Interviewer: The target is a flowering-plant protein containing a cold-shock domain. The site takes in several strands, their loops and the N-terminus, and our binder is an antibody Fv.

Target: MSSRLTGKVRWFNDQKGYGFITPDDGSVELFVHQSEIQTNGFRSLAEGESVEYQIEIDNNGRSRAVSVTGPNGASVQGTKRDNDGGYEHGDLSNL

Starting Fv: VH: EVQLLESGGGLVQPGGSLRLSCAASGFTFNLGLDSWVRQAPGKGLEWVSSILIVSGTTYYADSVKGRFTISRDNSKNTLYLQMNSLRAEDTAVYYCARKLVVYDPDYEDLDVWGQGTTVTVSS VL: QAVLTQPASLSASPGASASLTCTLRSGISVGGYSIYWYQQKPGSPPQYLLRYNSDSDKQQGSGVPSRFSGSKDASANAGILLISGLQSEDEADYYCMIFQDSHEVFGGGTKLTVL

Computed backbone of the complex, before any changes:
């Protein structure tokens, strides 16, 4: 039902597990939590990488990016990581 | 300042159709949620339908699914509600509302309602 | 059961305080939701008052007096709208709302009478 949108990662903080996407259409920057990142490895996003996503409204009324992938549904680039596939605990579970 | 104005209400027989419009003026938001909320005479507020402004994703109350269609014309900054197969229980004042809550502290949240347009479904 | 329950009516004197409750049904917790509050006067559309999630995540609507404030009572599983220093113009219907499953869910509303 939802269309997929495109954008570029403005920044992403690996320790806090969240960041922002600049939509390609010039929309207001969009929050992304690490739990929405589609990858086989460590859930992170590299500054400037191209992404596709959908938007949902959370329980606090905020729009956020969900189901985040690289172009054409590919895995995101992410930052370089030594220990792929690990579970990440973040401060942002309440967002 | 964002202002919303609904139009298109009126008297219609059961089974009929109406199309509601909601014209927005002021700042155009690239992110946010547009909604239709109705209020039957003497009753409370009931959510009807919503559309995400950027993605075009739509949501409908169970009571209107398959009969109502929400849409936007972004070039005109106008929200629509196509109402088909109308029933007596659809009689209400229909409000449009625009909401925006962002993580950016430099943005002010938006929660603006129109004046409403009255739909009466009566045989 | 209704997702949000509000008492149908409440009365209070000018200058006093009114505490309006918005109780979430069992199975969901007030801690997981921002509680939105709206005022509606007869013949007028609803008007946004405020949103409350926590003391660090809340917002007052534009032009809404500071005597309107939000809070949560976790033991009652409820959002609270406090109106202090009641004035005659505060007589209105008050609705709470949460976002659930990406859409608005409203309470039934409370009619506040200022005697």
């Amino acid at each position: 039902m939802s269309s997929r949108l495109t954008g570029k990662v403005r920044w992403f903080n690996d320790q806090k597990g969240y960041g922002f996407i600049t939509p390609d259409d010039g929309s207001v920057e969009l929050f992304v939590h690490q739990s929405e990142i589609q990858t086989n490895g460590f859930r992170s996003l590299a500054e400037g990488e191209s992404v596709e996503y959908q938007i949902e409204i959370d329980n606090n009324g905020r729009s956020r990016a969900v189901s985040v992938t690289g172009p054409n549904g590919a895995s995101v680039q992410g930052t370089k990581r030594d220990n792929d596939g690990g579970y990440e605990h973040g401060d942002l579970s309440n967002l | 300042e964002v202002q919303l104005l609904e139009s298109g209400g009126g008297l219609v027989q059961p089974g009929g159709s109406l199309r509601l419009s909601c014209a927005a003026s002021g700042f155009t938001f690239n992110l946010g949620l547009d909604s239709w909320v109705r209020q039957a005479p003497g009753k409370g507020l009931e959510w009807v339908s919503s559309i995400l402004i950027v993605s075009g994703t739509t949501y409908y109350a169970d009571s209107v699914k398959g009969r109502f269609t929400i849409s936007r014309d972004n070039s005109k900054n106008t929200l629509y509600l196509q109402m088909n197969s109308l029933r007596a229980e659809d009689t209400a004042v229909y409000y449009c509302a625009r909401k925006l809550v962002v993580y950016d502290p430099d943005y002010e949240d938006l929660d603006v309602w129109g004046q409403g347009t009255t739909v009466t479904v009566s045989s | 059961q209704a997702v949000l329950t509000q008492p149908a009516s409440l009365s209070a004197s000018p200058g006093a305080s009114a505490s309006l409750t918005c109780t979430l049904r069992s199975g969901i917790s007030v801690g997981g939701y921002s509680i939105y509050w709206y005022q509606q006067k007869p013949g007028s559309p609803p008007q946004y008052l405020l949103r409350y999630n926590s003391d660090s995540d809340k917002q007052q609507g534009s032009g809404v007096p500071s005597r309107f404030s939000g809070s949560k009572d976790a033991s009652a599983n409820a959002g609270i709208l406090l109106i202090s220093g009641l004035q005659s113009e505060d007589e209105a219907d008050y609705y709470c709302m949460i976002f659930q499953d990406s859409h608005e869910v409203f309470g039934g509303g409370t009619k506040l009478t200022v005697l």

How do they meet?

Designer: VH lies across the strands and N-terminus, while VL holds the target loop around Asn59 and Asn60. Numbering is sequential along each chain, not by an antibody scheme. Every structure and binding outcome here is computed, not measured.

Interviewer: Is binding worse or better with VH Asn30→His + VH Thr57→Asp?

Designer: Better, by prediction, so both edits carry forward. In CDR-H1, His30 rests against target Ser27 as asparagine did. In CDR-H2, threonine's hydrogen bond to target Ser2 gives way to aspartate's bonds with the backbone and side chain of target Ser3. A carboxylate plausibly suits those donors, though either edit could be responsible.

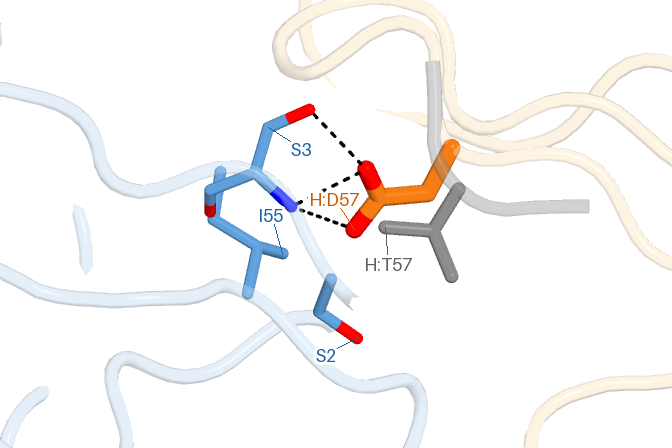
VH Thr57→Asp beside target Ser2, Ser3 and Ile55, with the old side chain gray, the new one orange and target residues blue. In every panel, a dashed line is a polar contact in that particular model; the text follows the consensus of the predictions, so the two can differ.

Interviewer: Should I worry about VH Val54→Ile + VL Ser29→Asn?

Designer: No, predicted binding is about the same, and neither is kept. VH residue 54, in CDR-H2, trades target Ile55 for Asp25, while VH His30 leaves target Ser27. VL residue 29 has no lasting contact in either form.

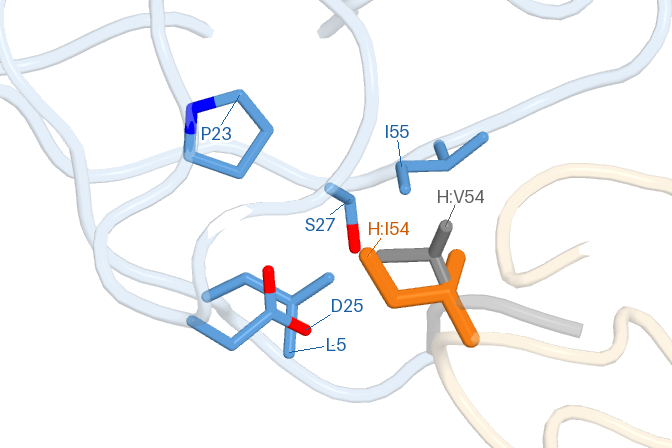
VH Val54→Ile among target Leu5, Pro23, Asp25 and Ile55.

Interviewer: Is the VH Leu31→Ile + VL Tyr36→Lys design a stronger binder?

Designer: No, it is predicted to be far weaker. VH Ile31 keeps target Val28 but exchanges Leu30 and Ser63 for Ser27. In CDR-L1, Tyr36 hydrogen-bonds to the backbone of target Asn60, whereas lysine finds no stable partner. A flexible amine probably cannot replace a hydroxyl held in place by a ring.

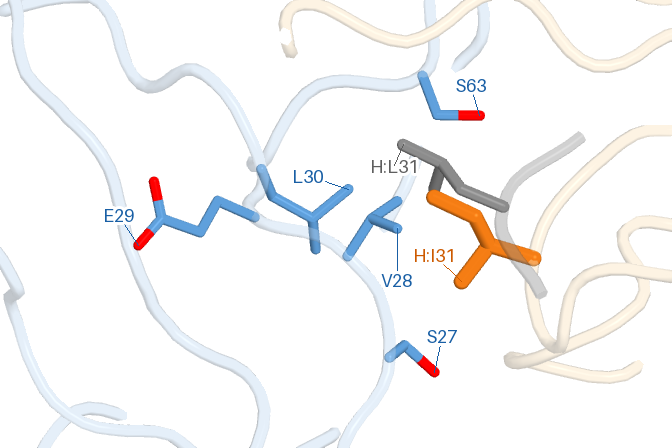
VH Leu31→Ile near target Ser27, Val28, Leu30 and Ser63.

Interviewer: Should VH Ser55→Arg + VL Ser34→Trp go into affinity maturation?

Designer: No, the pair is expected to undermine binding severely. VH Ser55 sits against target Leu5, and VL Ser34 hydrogen-bonds with target Asn59 and Asn60. The variant has no reliable modelled placement, so crowding by these much larger side chains is only a guess.

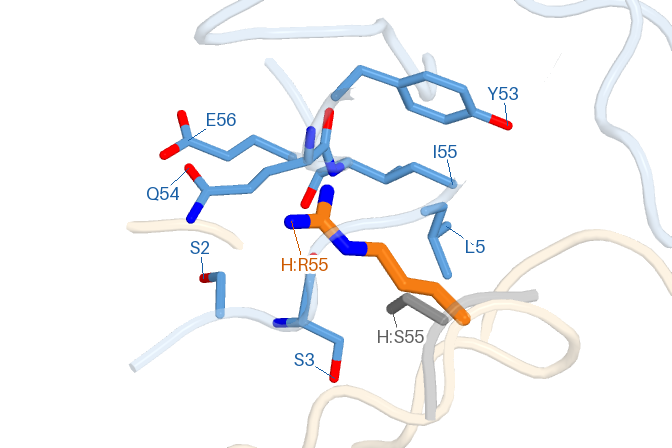
VH Ser55→Arg, overlaid on the earlier design's pose, near target Ser3, Leu5 and Ile55.

Interviewer: Which way does binding go with VH Leu33→Trp + VL Asn53→Lys?

Designer: Sharply down, in the prediction. VH Trp33 makes fuller contact with target Ile57, and VL Lys53 keeps a hydrogen bond to target Asn60. But bonds vanish elsewhere: VH Asp57 to the target Ser3 side chain, VL Ser34 to target Asn59, and VL Ser102 to target Ile57. Added bulk may push the partners out of register.

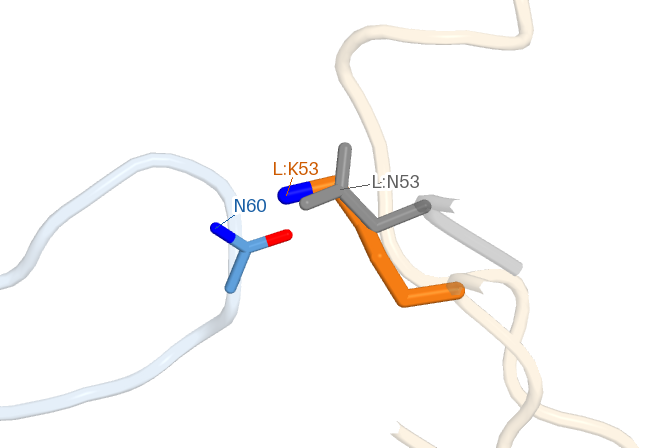
VL Asn53→Lys beside target Asn60.

Interviewer: Is VL Ser34→Arg + VL Asp57→Glu any cause for concern?

Designer: Yes, binding is predicted to worsen greatly. Beforehand, VL Ser34 grips the target's asparagine loop, and Asp57 in CDR-L2 forms a salt bridge with target Arg62. Longer side chains may not fit that spacing, but the new pose is too uncertain to tell.

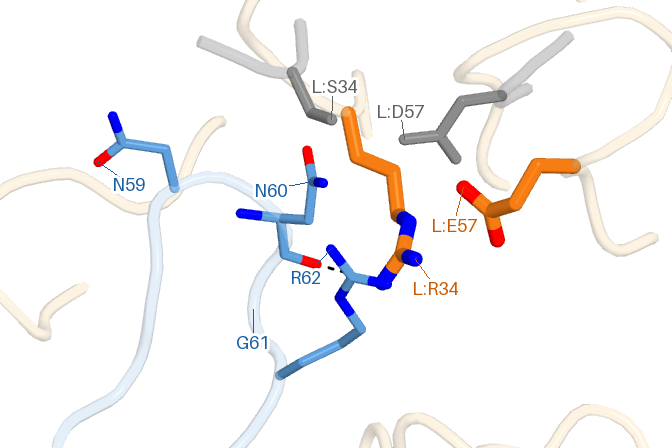
VL Ser34→Arg + VL Asp57→Glu with target Asn59, Asn60, Gly61 and Arg62.

Interviewer: Does VH Val54→Ile + VL Ser34→Thr make a stronger binder?

Designer: Yes, stronger as modelled, and it becomes the best design so far. VH Ile54 moves from target Ile55 to Leu5, Pro23 and Asp25. VL Thr34 preserves serine's bonds to target Asn59 and Asn60 while adding a methyl group. The same isoleucine brought no gain in its earlier pairing, which suggests that threonine, or the combination, matters.

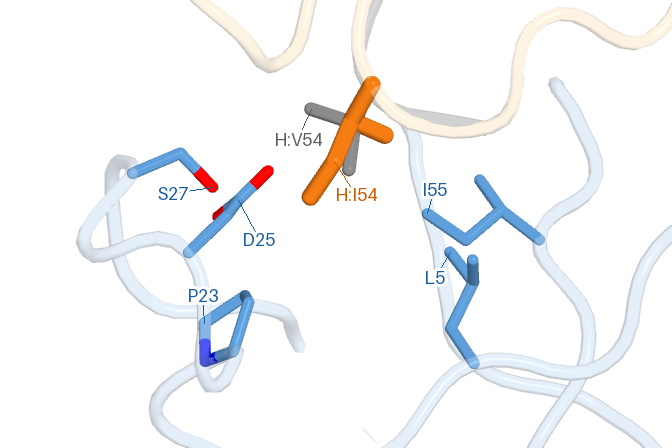
VH Val54→Ile with target Leu5, Pro23, Asp25 and Ile55.

Interviewer: Does VL Tyr33→Arg + VL Asn53→Ile belong in affinity maturation?

Designer: No, computed binding is worse. VL Arg33 still lies against target Asn59, and VL residue 53 still only grazes target Asn60. However, VL Thr34 loses its backbone bond to target Asn59, and VH Asp57 its bond to the target Ser3 backbone. The tyrosine ring may help position CDR-L1.

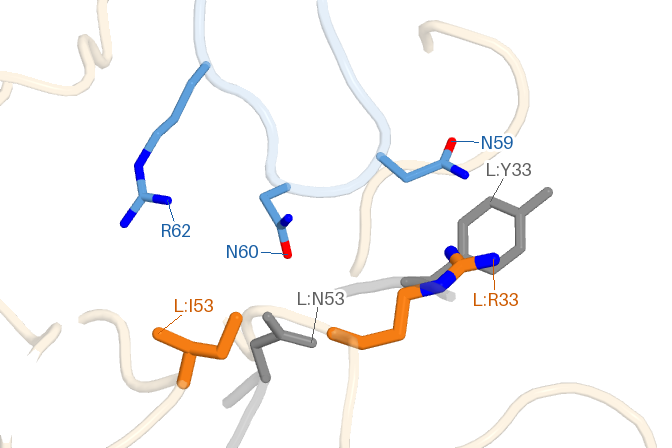
VL Tyr33→Arg + VL Asn53→Ile near target Asn59, Asn60 and Arg62.

Interviewer: Better or worse with VH His30→Ala + VL Thr34→Val?

Designer: Far worse, by prediction. VH Ala30 loses target Ser27. Valine has roughly threonine's shape without the hydroxyl, so VL Val34 still touches target Asn60, but the hydrogen bonds to that loop all disappear. I suspect the missing hydroxyl, although the edits aren't separated.

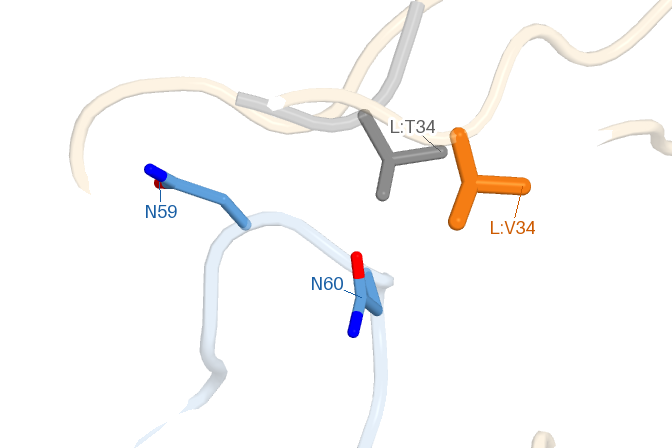
VL Thr34→Val beside target Asn59 and Asn60.

Interviewer: Should VH Leu31→Gly + VH Asp57→Ser worry me?

Designer: No, it seems to leave predicted binding alone, and the best design so far stands. VH Gly31 gives up target Val28, Leu30 and Ser63, and VH Ser57 drops the bonds to target Ser3. A new backbone bond between VH His30 and target Val28 may compensate. This tolerance at VH position 31 also casts suspicion on VL Tyr36→Lys in that earlier pair.

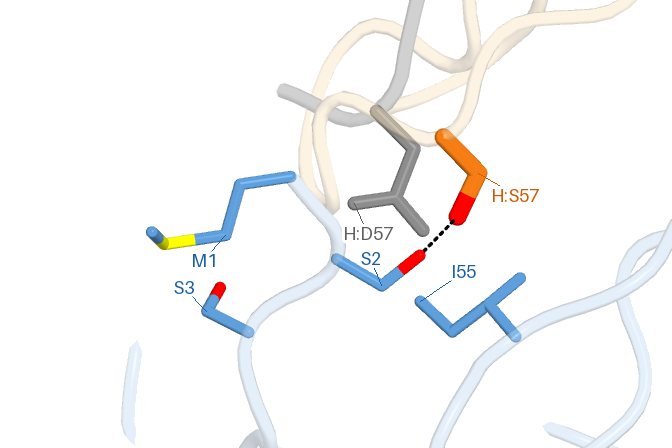
VH Asp57→Ser near target Met1, Ser2, Ser3 and Ile55.

Interviewer: Does the VH Asp57→Thr + VL Thr34→Ser design bind more strongly?

Designer: No, restoring these starting residues is predicted to weaken binding. VH Thr57 merely brushes target Ser2 and Ser3, without aspartate's hydrogen bonds. VL Ser34 makes the same contacts as threonine. Since losing aspartate was tolerated in the previous design, threonine's methyl may matter too, perhaps by steadying the hydroxyl.

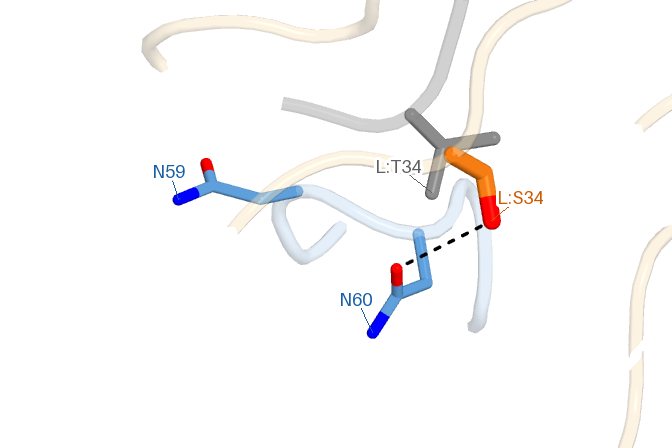
VL Thr34→Ser beside target Asn59 and Asn60.

Interviewer: Would you take VH Asp104→Thr + VL Arg51→Trp into affinity maturation?

Designer: Yes, predicted binding improves, and both carry forward. VL Arg51, in the framework, puts a positive charge near target Arg62. Neutral tryptophan just skims that residue, probably relieving repulsion. Residue 104 in CDR-H3 has no persistent contact either way, but nearby VH Val101 shifts from target Arg62 to Ile57 and gains a backbone bond with target Ser63, so an indirect contribution is possible.

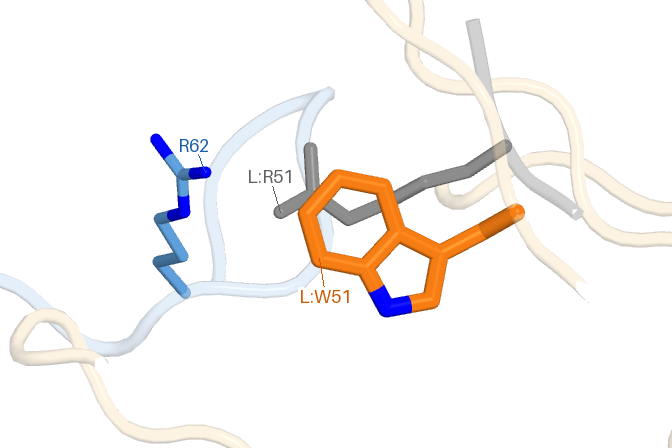
VL Arg51→Trp beside target Arg62.

Interviewer: Is binding better or worse with VH Leu100→Met + VL Phe99→Met?

Designer: Much worse, as modelled. VH residue 100 stays at the fringe of target Gly61. Phe99 in CDR-L3 covers target Ile57 and Gly61, whereas methionine holds only the glycine, and VH Val101 also loses target Ile57. That hydrophobic patch seems to prefer a broad, rigid ring.

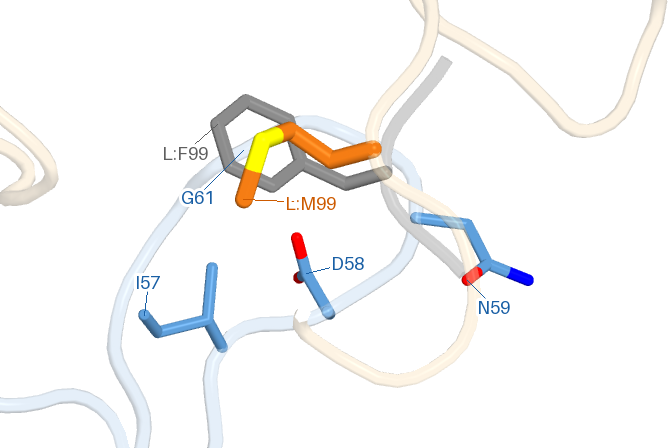
VL Phe99→Met with target Ile57, Asp58, Asn59 and Gly61.

Interviewer: Need I worry about VH Val101→Ser + VH Tyr103→Glu?

Designer: Yes, expected binding falls steeply. In CDR-H3, Ser101 keeps the backbone pairing with target Ser63 but loses valine's packing against target Ile57 and Gly61. VH Glu103 still meets target Phe20, Phe31 and Arg62, yet brings negative charge near target Asp58. Lost hydrophobic surface and repulsion could both contribute.

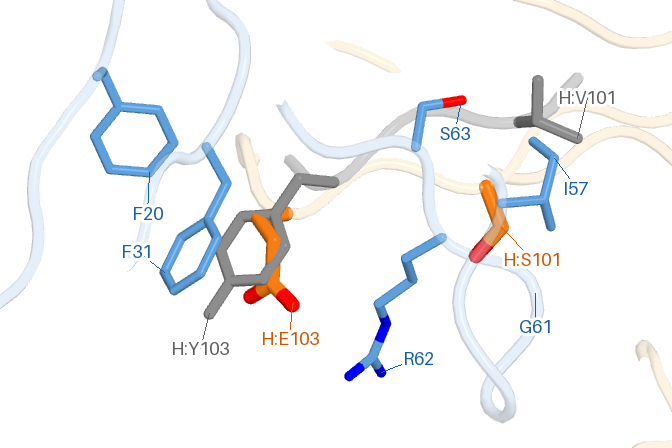
VH Val101→Ser + VH Tyr103→Glu among target Phe20, Phe31, Ile57, Arg62 and Ser63.

Interviewer: Is VH Asp57→Ile + VL Tyr33→Gly a stronger binder?

Designer: No, far weaker by prediction. VH Ile57 has no polar side chain to bond with target Ser3 and only grazes target Ile55. VL Gly33 lacks the ring that lay against target Asn59. Because another design tolerates losing the aspartate, I suspect the missing ring or a poor fit for isoleucine.

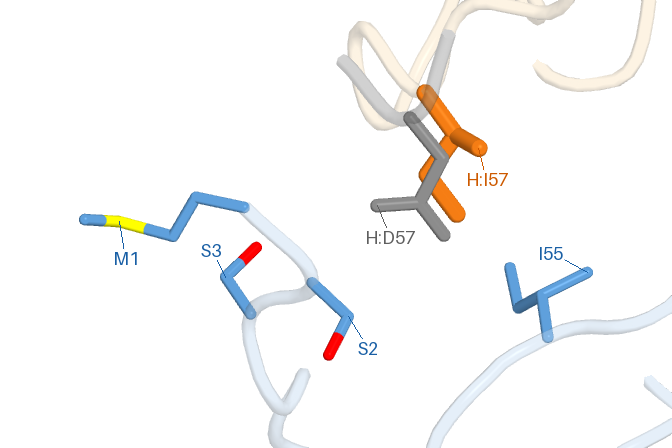
VH Asp57→Ile near target Met1, Ser2, Ser3 and Ile55.

Interviewer: Should affinity maturation include VH Val102→Tyr + VL Gly32→Thr?

Designer: No, it lowers predicted binding. VH Tyr102 contacts target Val28 just as valine does, gaining no partner for its size. VL Thr32 adds a backbone hydrogen bond to target Asn59, but VL Thr34 loses its backbone bond to target Asn60, possibly a poor trade.

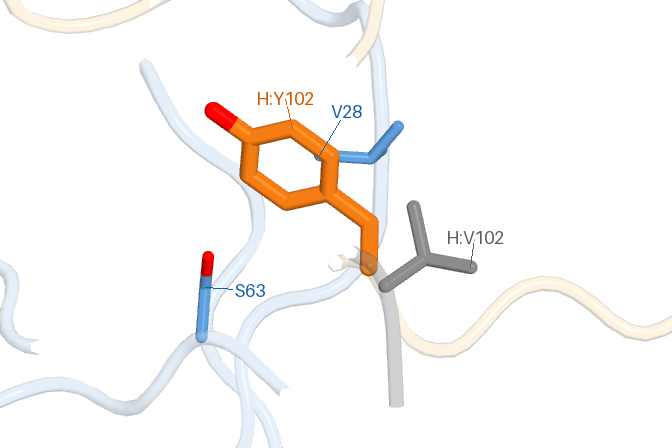
VH Val102→Tyr beside target Val28 and Ser63.

Interviewer: Worse or better with VH His30→Asn + VL Thr34→Ser?

Designer: Worse, the prediction says. VH residue 30 touches the target only lightly in either form. VL Ser34 loses the backbone bond to target Asn60, and VH Val101 loses target Ile57 and its backbone pairing with target Ser63. Both returns to serine fare worse, which favors threonine without isolating it.

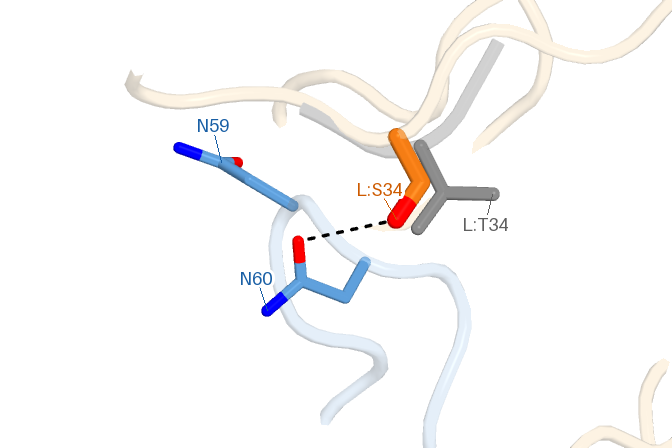
VL Thr34→Ser with target Asn59 and Asn60.

Interviewer: Which design is best overall?

Designer: The one with VH Asn30→His + VH Val54→Ile + VH Thr57→Asp + VH Asp104→Thr + VL Ser34→Thr + VL Arg51→Trp. It is predicted to bind far better than the start, with a confidently modelled interface.

Its sequence: VH: EVQLLESGGGLVQPGGSLRLSCAASGFTFHLGLDSWVRQAPGKGLEWVSSILIISGDTYYADSVKGRFTISRDNSKNTLYLQMNSLRAEDTAVYYCARKLVVYTPDYEDLDVWGQGTTVTVSS VL: QAVLTQPASLSASPGASASLTCTLRSGISVGGYTIYWYQQKPGSPPQYLLWYNSDSDKQQGSGVPSRFSGSKDASANAGILLISGLQSEDEADYYCMIFQDSHEVFGGGTKLTVL

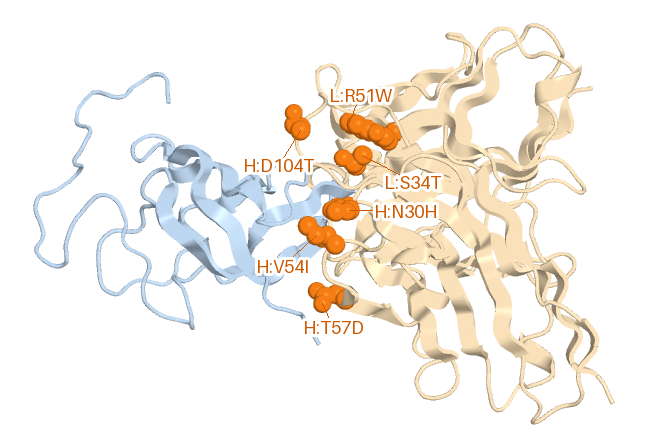
The whole final complex, with the target pale blue, the binder pale orange and side chains that differ from the start as orange spheres.

Interviewer: So what does this target want from a binder?

Designer: The edits come in pairs, so single-position lessons are inferences. At the target's Asn59–Asn60 loop, the predictions favor precise hydrogen bonding: a small hydroxyl side chain at VL 34, preferably threonine, flanked by VL Tyr33 and Tyr36. Over target Ile57 and Gly61 they favor hydrophobic cover from VL Phe99 and VH Val101, with aromatic VH Tyr103 against target Phe20 and Phe31. Near target Arg62, they favor the VL Asp57 salt bridge and an uncharged VL 51. VH Asp57 suits target Ser3 and VH Ile54 suits target Pro23, though these positions and VH 31 appear more forgiving.

They argue against removing the hydroxyl at VL 34, putting bulky residues there or at VH 33 and 55, stripping out the interface aromatics, and placing like charges beside target Arg62 or Asp58.